The binder covered a largely nonpolar patch of helices and neighboring loops, edged with charged side chains, on an anti-sigma factor antagonist from Planosporangium. It was an 89-residue minibinder with three helices. All structures and binding outcomes described here were computed rather than measured.

Target sequence: MKLAYVVDRSNGETTIVLAGEVDETTNDQLRHVLFDAVSERPKRLTVDLRGLIFLDSGGIGTLVAVRRAAIERRCRFRVTRPQGQVLRVLTVAGVLTALTAADSAREAGGGIGAASGI

Starting binder sequence: MSDFDWLYDFIEEISEGKSDEEILEILSQRLKLAKEELEELEEEMRESDSDNEEVRRDYEIIAEFYRELSSLYVEVRERYRRRRARRRR

The two are predicted to dock like this:
Amino acid sequence: MKLAYVVDRSNGETTIVLAGEVDETTNDQLRHVLFDAVSERPKRLTVDLRGLIFLDSGGIGTLVAVRRAAIERRCRFRVTRPQGQVLRVLTVAGVLTALTAADSAREAGGGIGAASGI
Amino acid sequence: MSDFDWLYDFIEEISEGKSDEEILEILSQRLKLAKEELEELEEEMRESDSDNEEVRRDYEIIAEFYRELSSLYVEVRERYRRRRARRRR
């Protein structure tokens, strides 16, 4: 059981695509990869979960902590494409909206906030 | 290390500007979802004649959140009740 990832750095933006499982044996690896990415202070950090098939409570905590670190550094942060079990646990934990919201960082103020449901 | 400090901090973050009533509604909805998932997973475990490690792992994760969310719900409810009693004076 293992975690795999691909890091794409382009134009000051970083995308990390995860695959496999996050559990007590891989969470340290996840933490190092994500916090290293935040420490580089990209304009945006995207964590794509499309290939992740399992996420435990420690992994959820890592994602939340990374989001907080990104906000503190004015780095736009977003999680995309949680599916299956991963989507389920993020939903039950109540963190899904915060992790997947595109505007969690205070970015450009030029946007007219759409009045559509947030 | 506290495995759930992040959860309490996160709930505090999203609760800024919200009344205790609004927080209780959010927690109640999450508890309902967690309970429904636990019931579904319990049924899956009963139907399996062999060990299903994946279902058991899912169950344990959701059960952890259910317990922690339940504890937080009680805490916020007691805070709400104390605040209402104080305001009536």

The variant with methionine in place of Trp6 was predicted to be a weaker binder than the starting design, which remained the current lead. From the binder's first helix, tryptophan had lain against the target's Ile60, Gly61, Val64 and Val95, whereas methionine reached only Gly61. A thin, flexible chain probably could not cover this patch as the broad ring did.

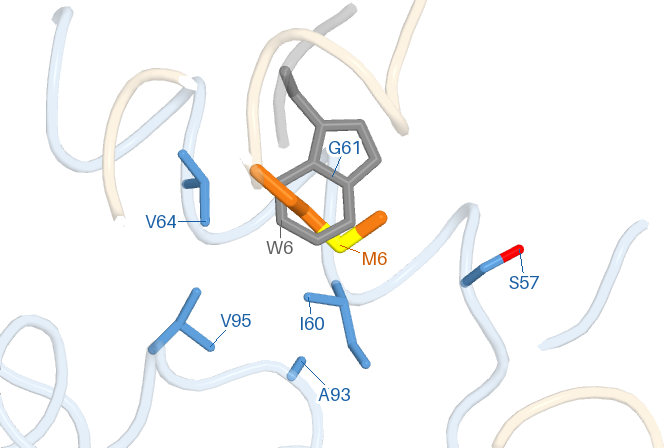
Methionine (orange) in place of binder Trp6 (gray), with target residues including Ile60, Gly61, Val64 and Val95 in blue. Here and below, any dashes link polar atoms that lie close in one sampled model; the description keeps to bonds found in a majority of the models.

Introducing methionine in place of Phe10, glutamine in place of Asp58 and tyrosine in place of Ile61 brought a large decline in predicted binding. Phe10 had contacted target Val95 and Ala98. On the third helix, Asp58 had bonded to target Gln85 and Arg88, and Ile61 had met target Phe54, Asp56 and Val89. The variant could not be placed reliably, so a lost salt bridge and crowding by tyrosine were only possible causes.

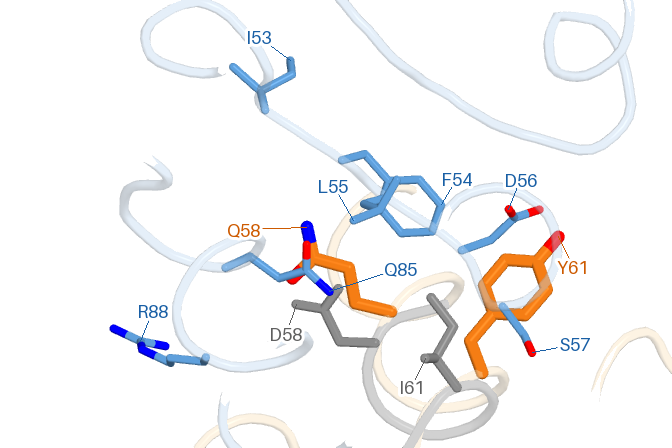
Tyrosine in place of Ile61 and glutamine in place of Asp58, with target Phe54, Asp56, Gln85 and Arg88.

The binder was altered by phenylalanine in place of Arg57, and its modelled grip loosened. Either side chain at this third-helix position rested on target Phe54, but only arginine formed a salt bridge with target Glu21. The ring apparently did not compensate for that charge pairing.

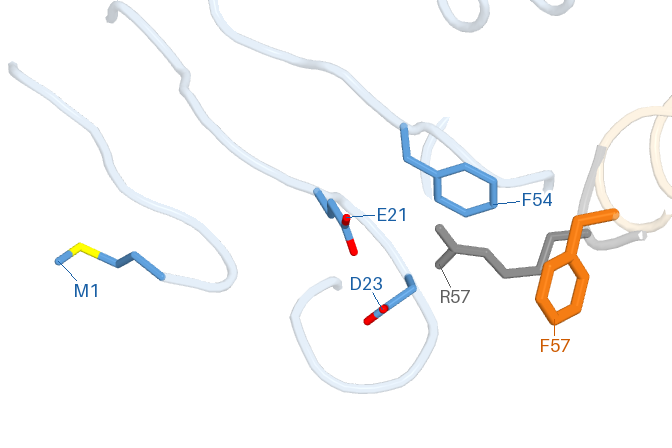
Phenylalanine in place of Arg57, with target Glu21, Asp23 and Phe54.

With aspartate in place of Glu64, the binder was expected to bind about as well as before. The shorter acid lost a hydrogen bond from the third helix to target Ser57, suggesting that this bond contributed little. The mutation was not kept.

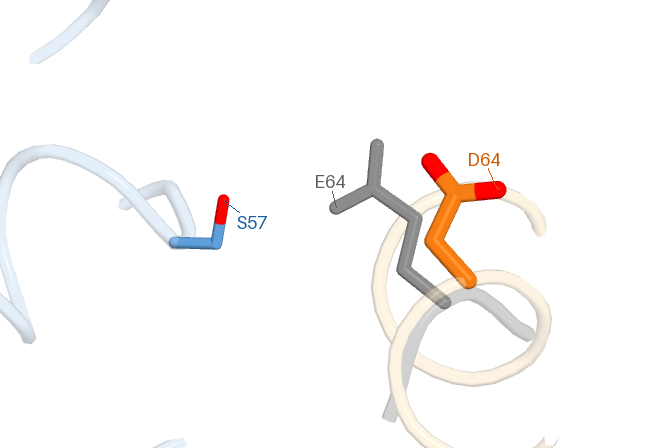
Aspartate in place of Glu64, with target Ser57.

Relative to the current lead, tyrosine in place of Phe10 and threonine in place of Glu37 made the predicted interaction stronger, and both were carried forward. Tyrosine stayed against target Val95 and Ala98. Threonine, on the second helix, still touched target Arg88 and Val92 but gave up the salt bridge to Arg88. Elsewhere, binder Asp3 and Trp6 gained hydrogen bonds to target Ser57, while some third-helix contacts disappeared. Neither mutation could be credited alone.

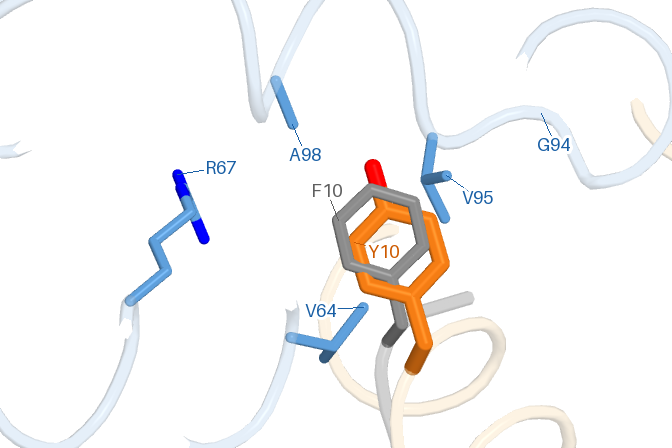
Tyrosine in place of Phe10, with target Gly94, Val95 and Ala98.

The variant with phenylalanine in place of Tyr10 and lysine in place of Glu13 was computed to be a weaker binder than the current lead. Phenylalanine kept target Val95 and Ala98 and added Gly94, but lysine lost the first helix's salt bridges to target Arg67 and Arg68. A positive charge facing arginines was a plausible liability, although its effect was not isolated.

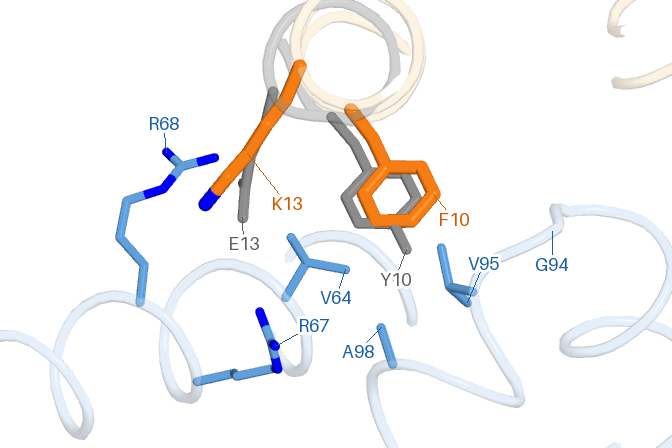
Phenylalanine in place of Tyr10 and lysine in place of Glu13, with target Arg67, Arg68, Val95 and Ala98.

Putting proline in place of Asp3, alanine in place of Leu7 and valine in place of Ile62 gave a steep drop in predicted binding. Proline preserved the opening loop's backbone hydrogen bond to target Ser57, and alanine lost only a glancing contact with target Ala93. On the third helix, valine retained target Val92 but no longer reached Val89. Trimming nonpolar side chains may have weakened both the interface and the binder's own core.

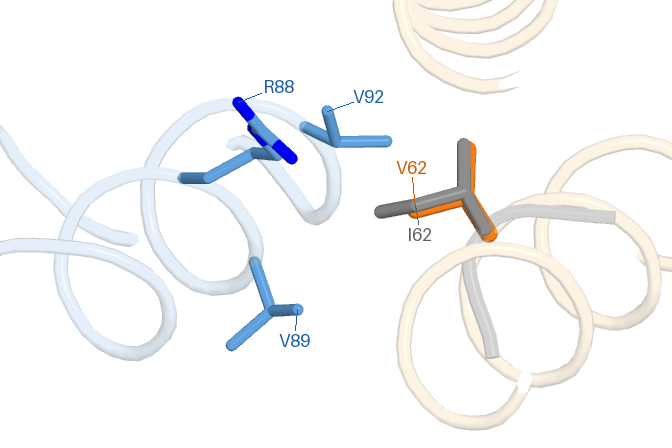
Valine in place of Ile62, with target Arg88, Val89 and Val92.

The binder was given isoleucine in place of Tyr10 and alanine in place of Arg30, and its computed grip loosened greatly. Tyrosine had covered target Val95 and Ala98, while arginine had reached from the second helix to hydrogen-bond with the backbone of target Gly94. Alanine's side chain could offer no such bond, but without a dependable model of the complex the cause stayed uncertain.

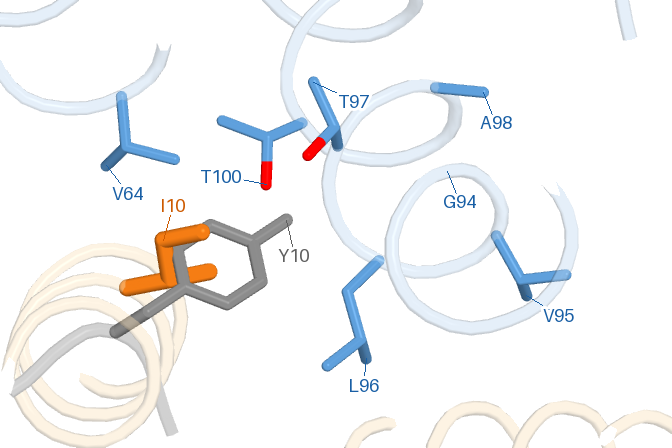
Isoleucine in place of Tyr10, with target Gly94, Val95 and Ala98.

As for tryptophan in place of Arg30 and valine in place of Ala34, the binder ended up binding far worse in the prediction. Arginine had lain along target Gly94, and alanine, one helical turn away, had grazed target Val92. No trustworthy arrangement emerged. The added bulk may have fitted poorly, or arginine's hydrogen bond may have been missed.

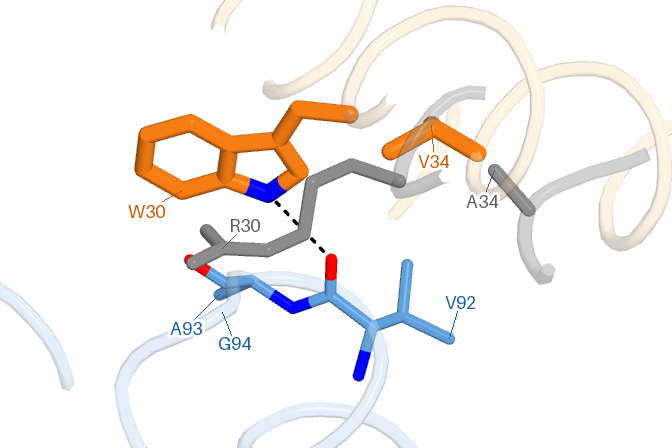
Tryptophan in place of Arg30 and valine in place of Ala34, with target Val92, Ala93 and Gly94.

Compared with the current lead, aspartate in place of Tyr10 made the modelled interaction weaker. Where the ring had sat against target Val95 and Ala98, aspartate only brushed Gly94 and Val95, and binder Glu13 lost its salt bridge to target Arg67. A short, charged side chain seemed a poor match for this nonpolar spot.

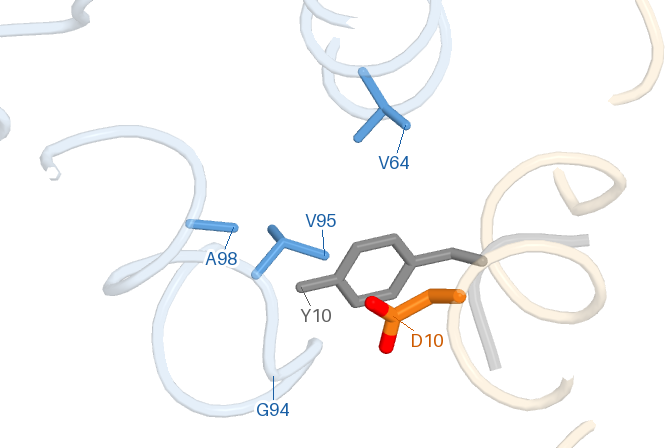
Aspartate in place of Tyr10, with target Gly94, Val95 and Ala98.

The variant with aspartate in place of Glu40, asparagine in place of Asp51 and threonine in place of Ile61 was predicted to be a stronger binder, and it became the current lead. Binder positions 40, in the second helix, and 51, in a loop, made no lasting target contact before or after. Isoleucine had leaned on target Phe54 and Asp56, whereas threonine only skimmed Phe54, Leu55, Gln85 and Val89. Binder Phe65 gained contact with target Ser57 and Val89, perhaps because its smaller neighbor let it settle, but the mutations' separate effects were unknown.

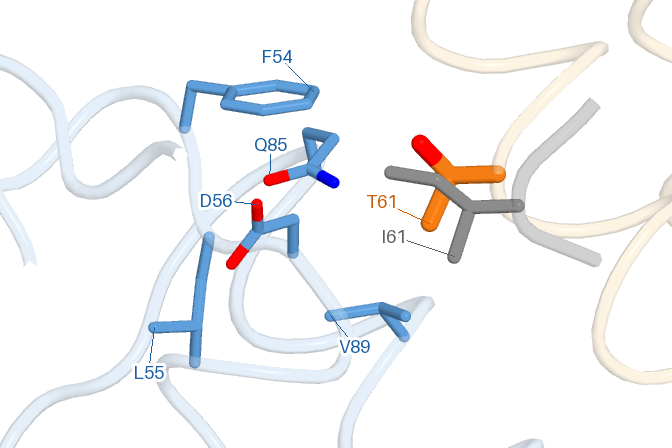
Threonine in place of Ile61, with target Phe54, Leu55, Asp56, Gln85 and Val89.

Introducing glutamine in place of Glu22 produced no real shift in predicted binding, and the mutation was not retained. Neither side chain at this second-helix position steadily engaged the target, which probably explained why the charge mattered little.

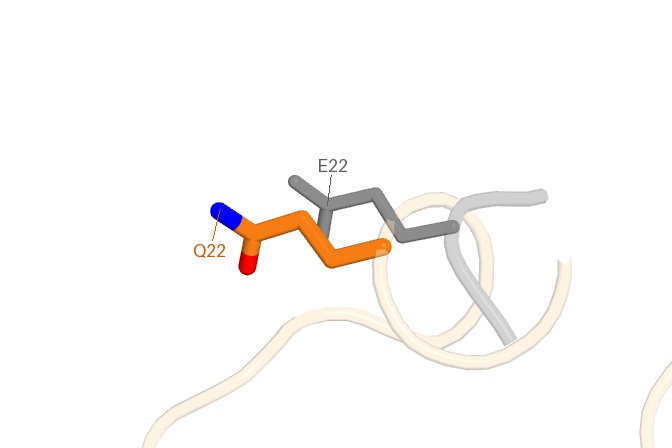
Glutamine in place of Glu22, with no target residue near enough to be drawn.

The binder was altered by leucine in place of Phe4, phenylalanine in place of Tyr10 and glutamate in place of Arg30, which sharply loosened its predicted grip. Leucine made only faint contact with target Ser57, where the loop's ring had rested, and binder Asp3 and Trp6 lost their hydrogen bonds to that serine. Phenylalanine kept target Val95 and Ala98. Glutamate lost arginine's hydrogen bond to the backbone of target Ala93, consistent with a carboxylate being unable to donate to a carbonyl oxygen.

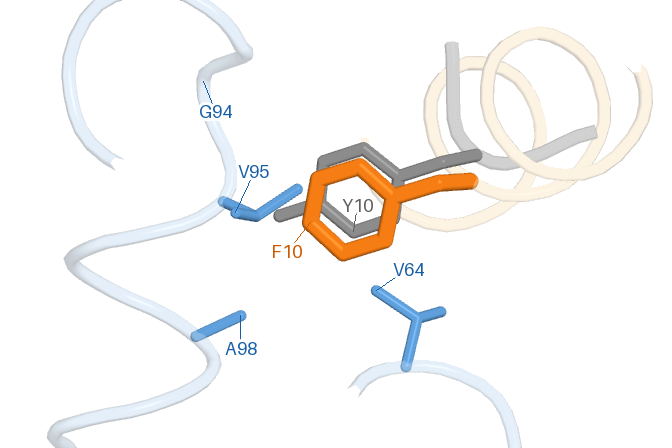
Phenylalanine in place of Tyr10, with target Val64, Gly94, Val95 and Ala98.

With phenylalanine in place of Leu69, the binder ended up binding better in the model, and the mutation was carried forward. Leucine had scarcely reached target Val92 from the third helix, while the larger ring pressed against Val92 and Ala93, probably filling space over this nonpolar stretch. Binder Arg30 also gained contact with target Ile118, and binder Leu41 with target Arg88.

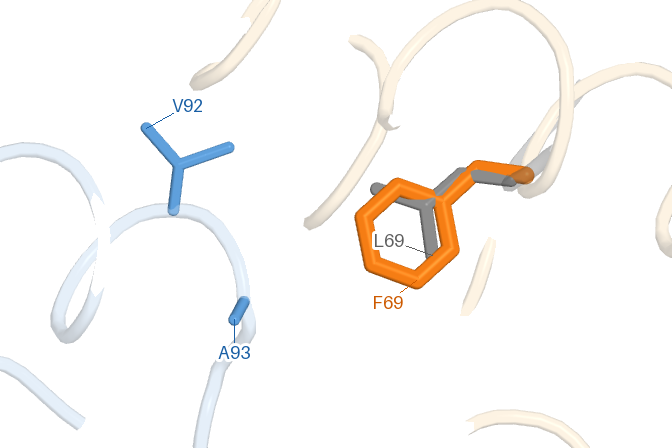
Phenylalanine in place of Leu69, with target Val92 and Ala93.

Relative to the current lead, phenylalanine in place of Trp6, tyrosine in place of Leu7 and isoleucine in place of Phe65 made the computed interaction weaker. Phenylalanine kept target Ile60 and Gly61 but lost Val64, Val95 and the hydrogen bonding to Ser57. Tyrosine found no stable partner. Isoleucine touched target Val92 and Ala93, giving up Ser57, Ile60 and Val89. New salt bridges to target Arg67 and Arg68 apparently did not offset the reduced aromatic coverage.

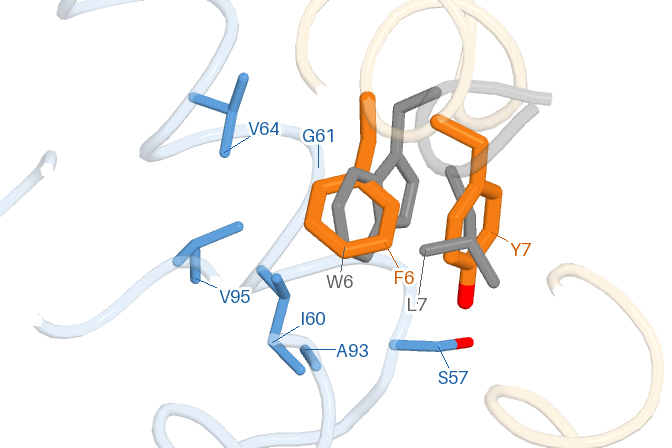
Phenylalanine in place of Trp6 and tyrosine in place of Leu7, with target Ser57, Ile60, Val64, Ala93 and Val95.

The variant with tyrosine in place of Phe4 was much the same as the current lead in predicted binding and was not adopted. Either ring lay against target Ser57, so the hydroxyl seemed to add little.

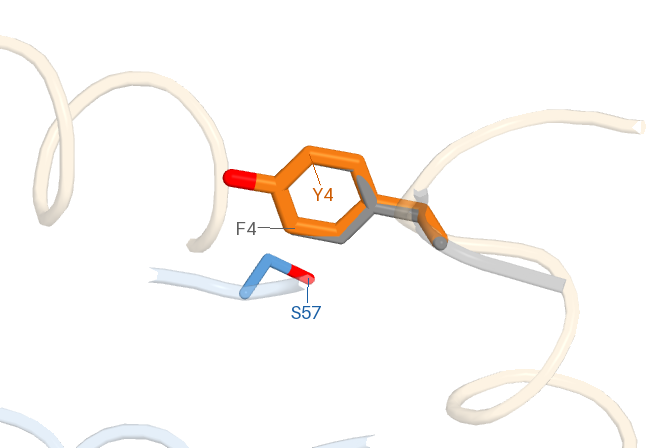
Tyrosine in place of Phe4, with target Ser57.

The best design overall carried Tyr10, Thr37, Asp40, Asn51, Thr61 and Phe69 as its mutations, and it was predicted to bind far better than the starting design, with a confidently modelled interface.

Final binder sequence: MSDFDWLYDYIEEISEGKSDEEILEILSQRLKLAKETLEDLEEEMRESDSNNEEVRRDYETIAEFYREFSSLYVEVRERYRRRRARRRR

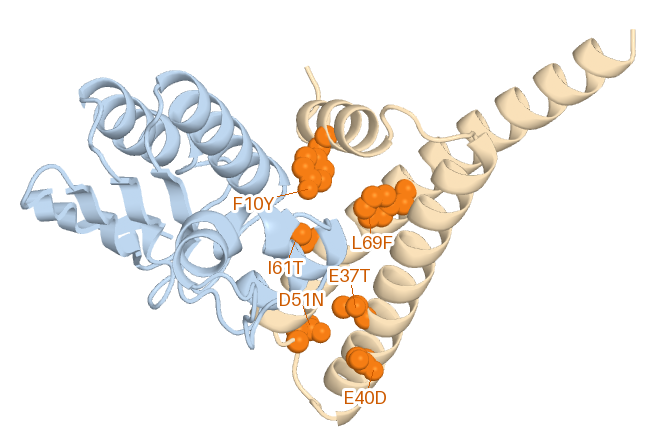
The whole final complex, with the target pale blue, the binder pale orange and side chains that differ from the start as orange spheres.

The predictions favored broad aromatic side chains over the target's nonpolar surface: binder Trp6 over target Ile60, Gly61, Val64 and Val95, binder Tyr10 beside target Val95, and binder Phe65 and Phe69 around target Ala93. Binder Ile62 covered target Val89 and Val92, and small threonines were accommodated at binder positions 37 and 61, although positions 37, 61, 62 and 65 were changed only alongside others.

Around that center, the favored design paired binder Arg57 with target Glu21, binder Glu13 with target Arg68 and binder Asp58 with target Arg88, while binder Arg30 hydrogen-bonded to the target backbone at Thr91 and Val92. On the binder, the clearest things to avoid were methionine at position 6, aspartate at 10 and phenylalanine at 57. Combined mutations also argued, less directly, against a positive charge at 13, smaller side chains at 62 or 65, and replacing Arg30.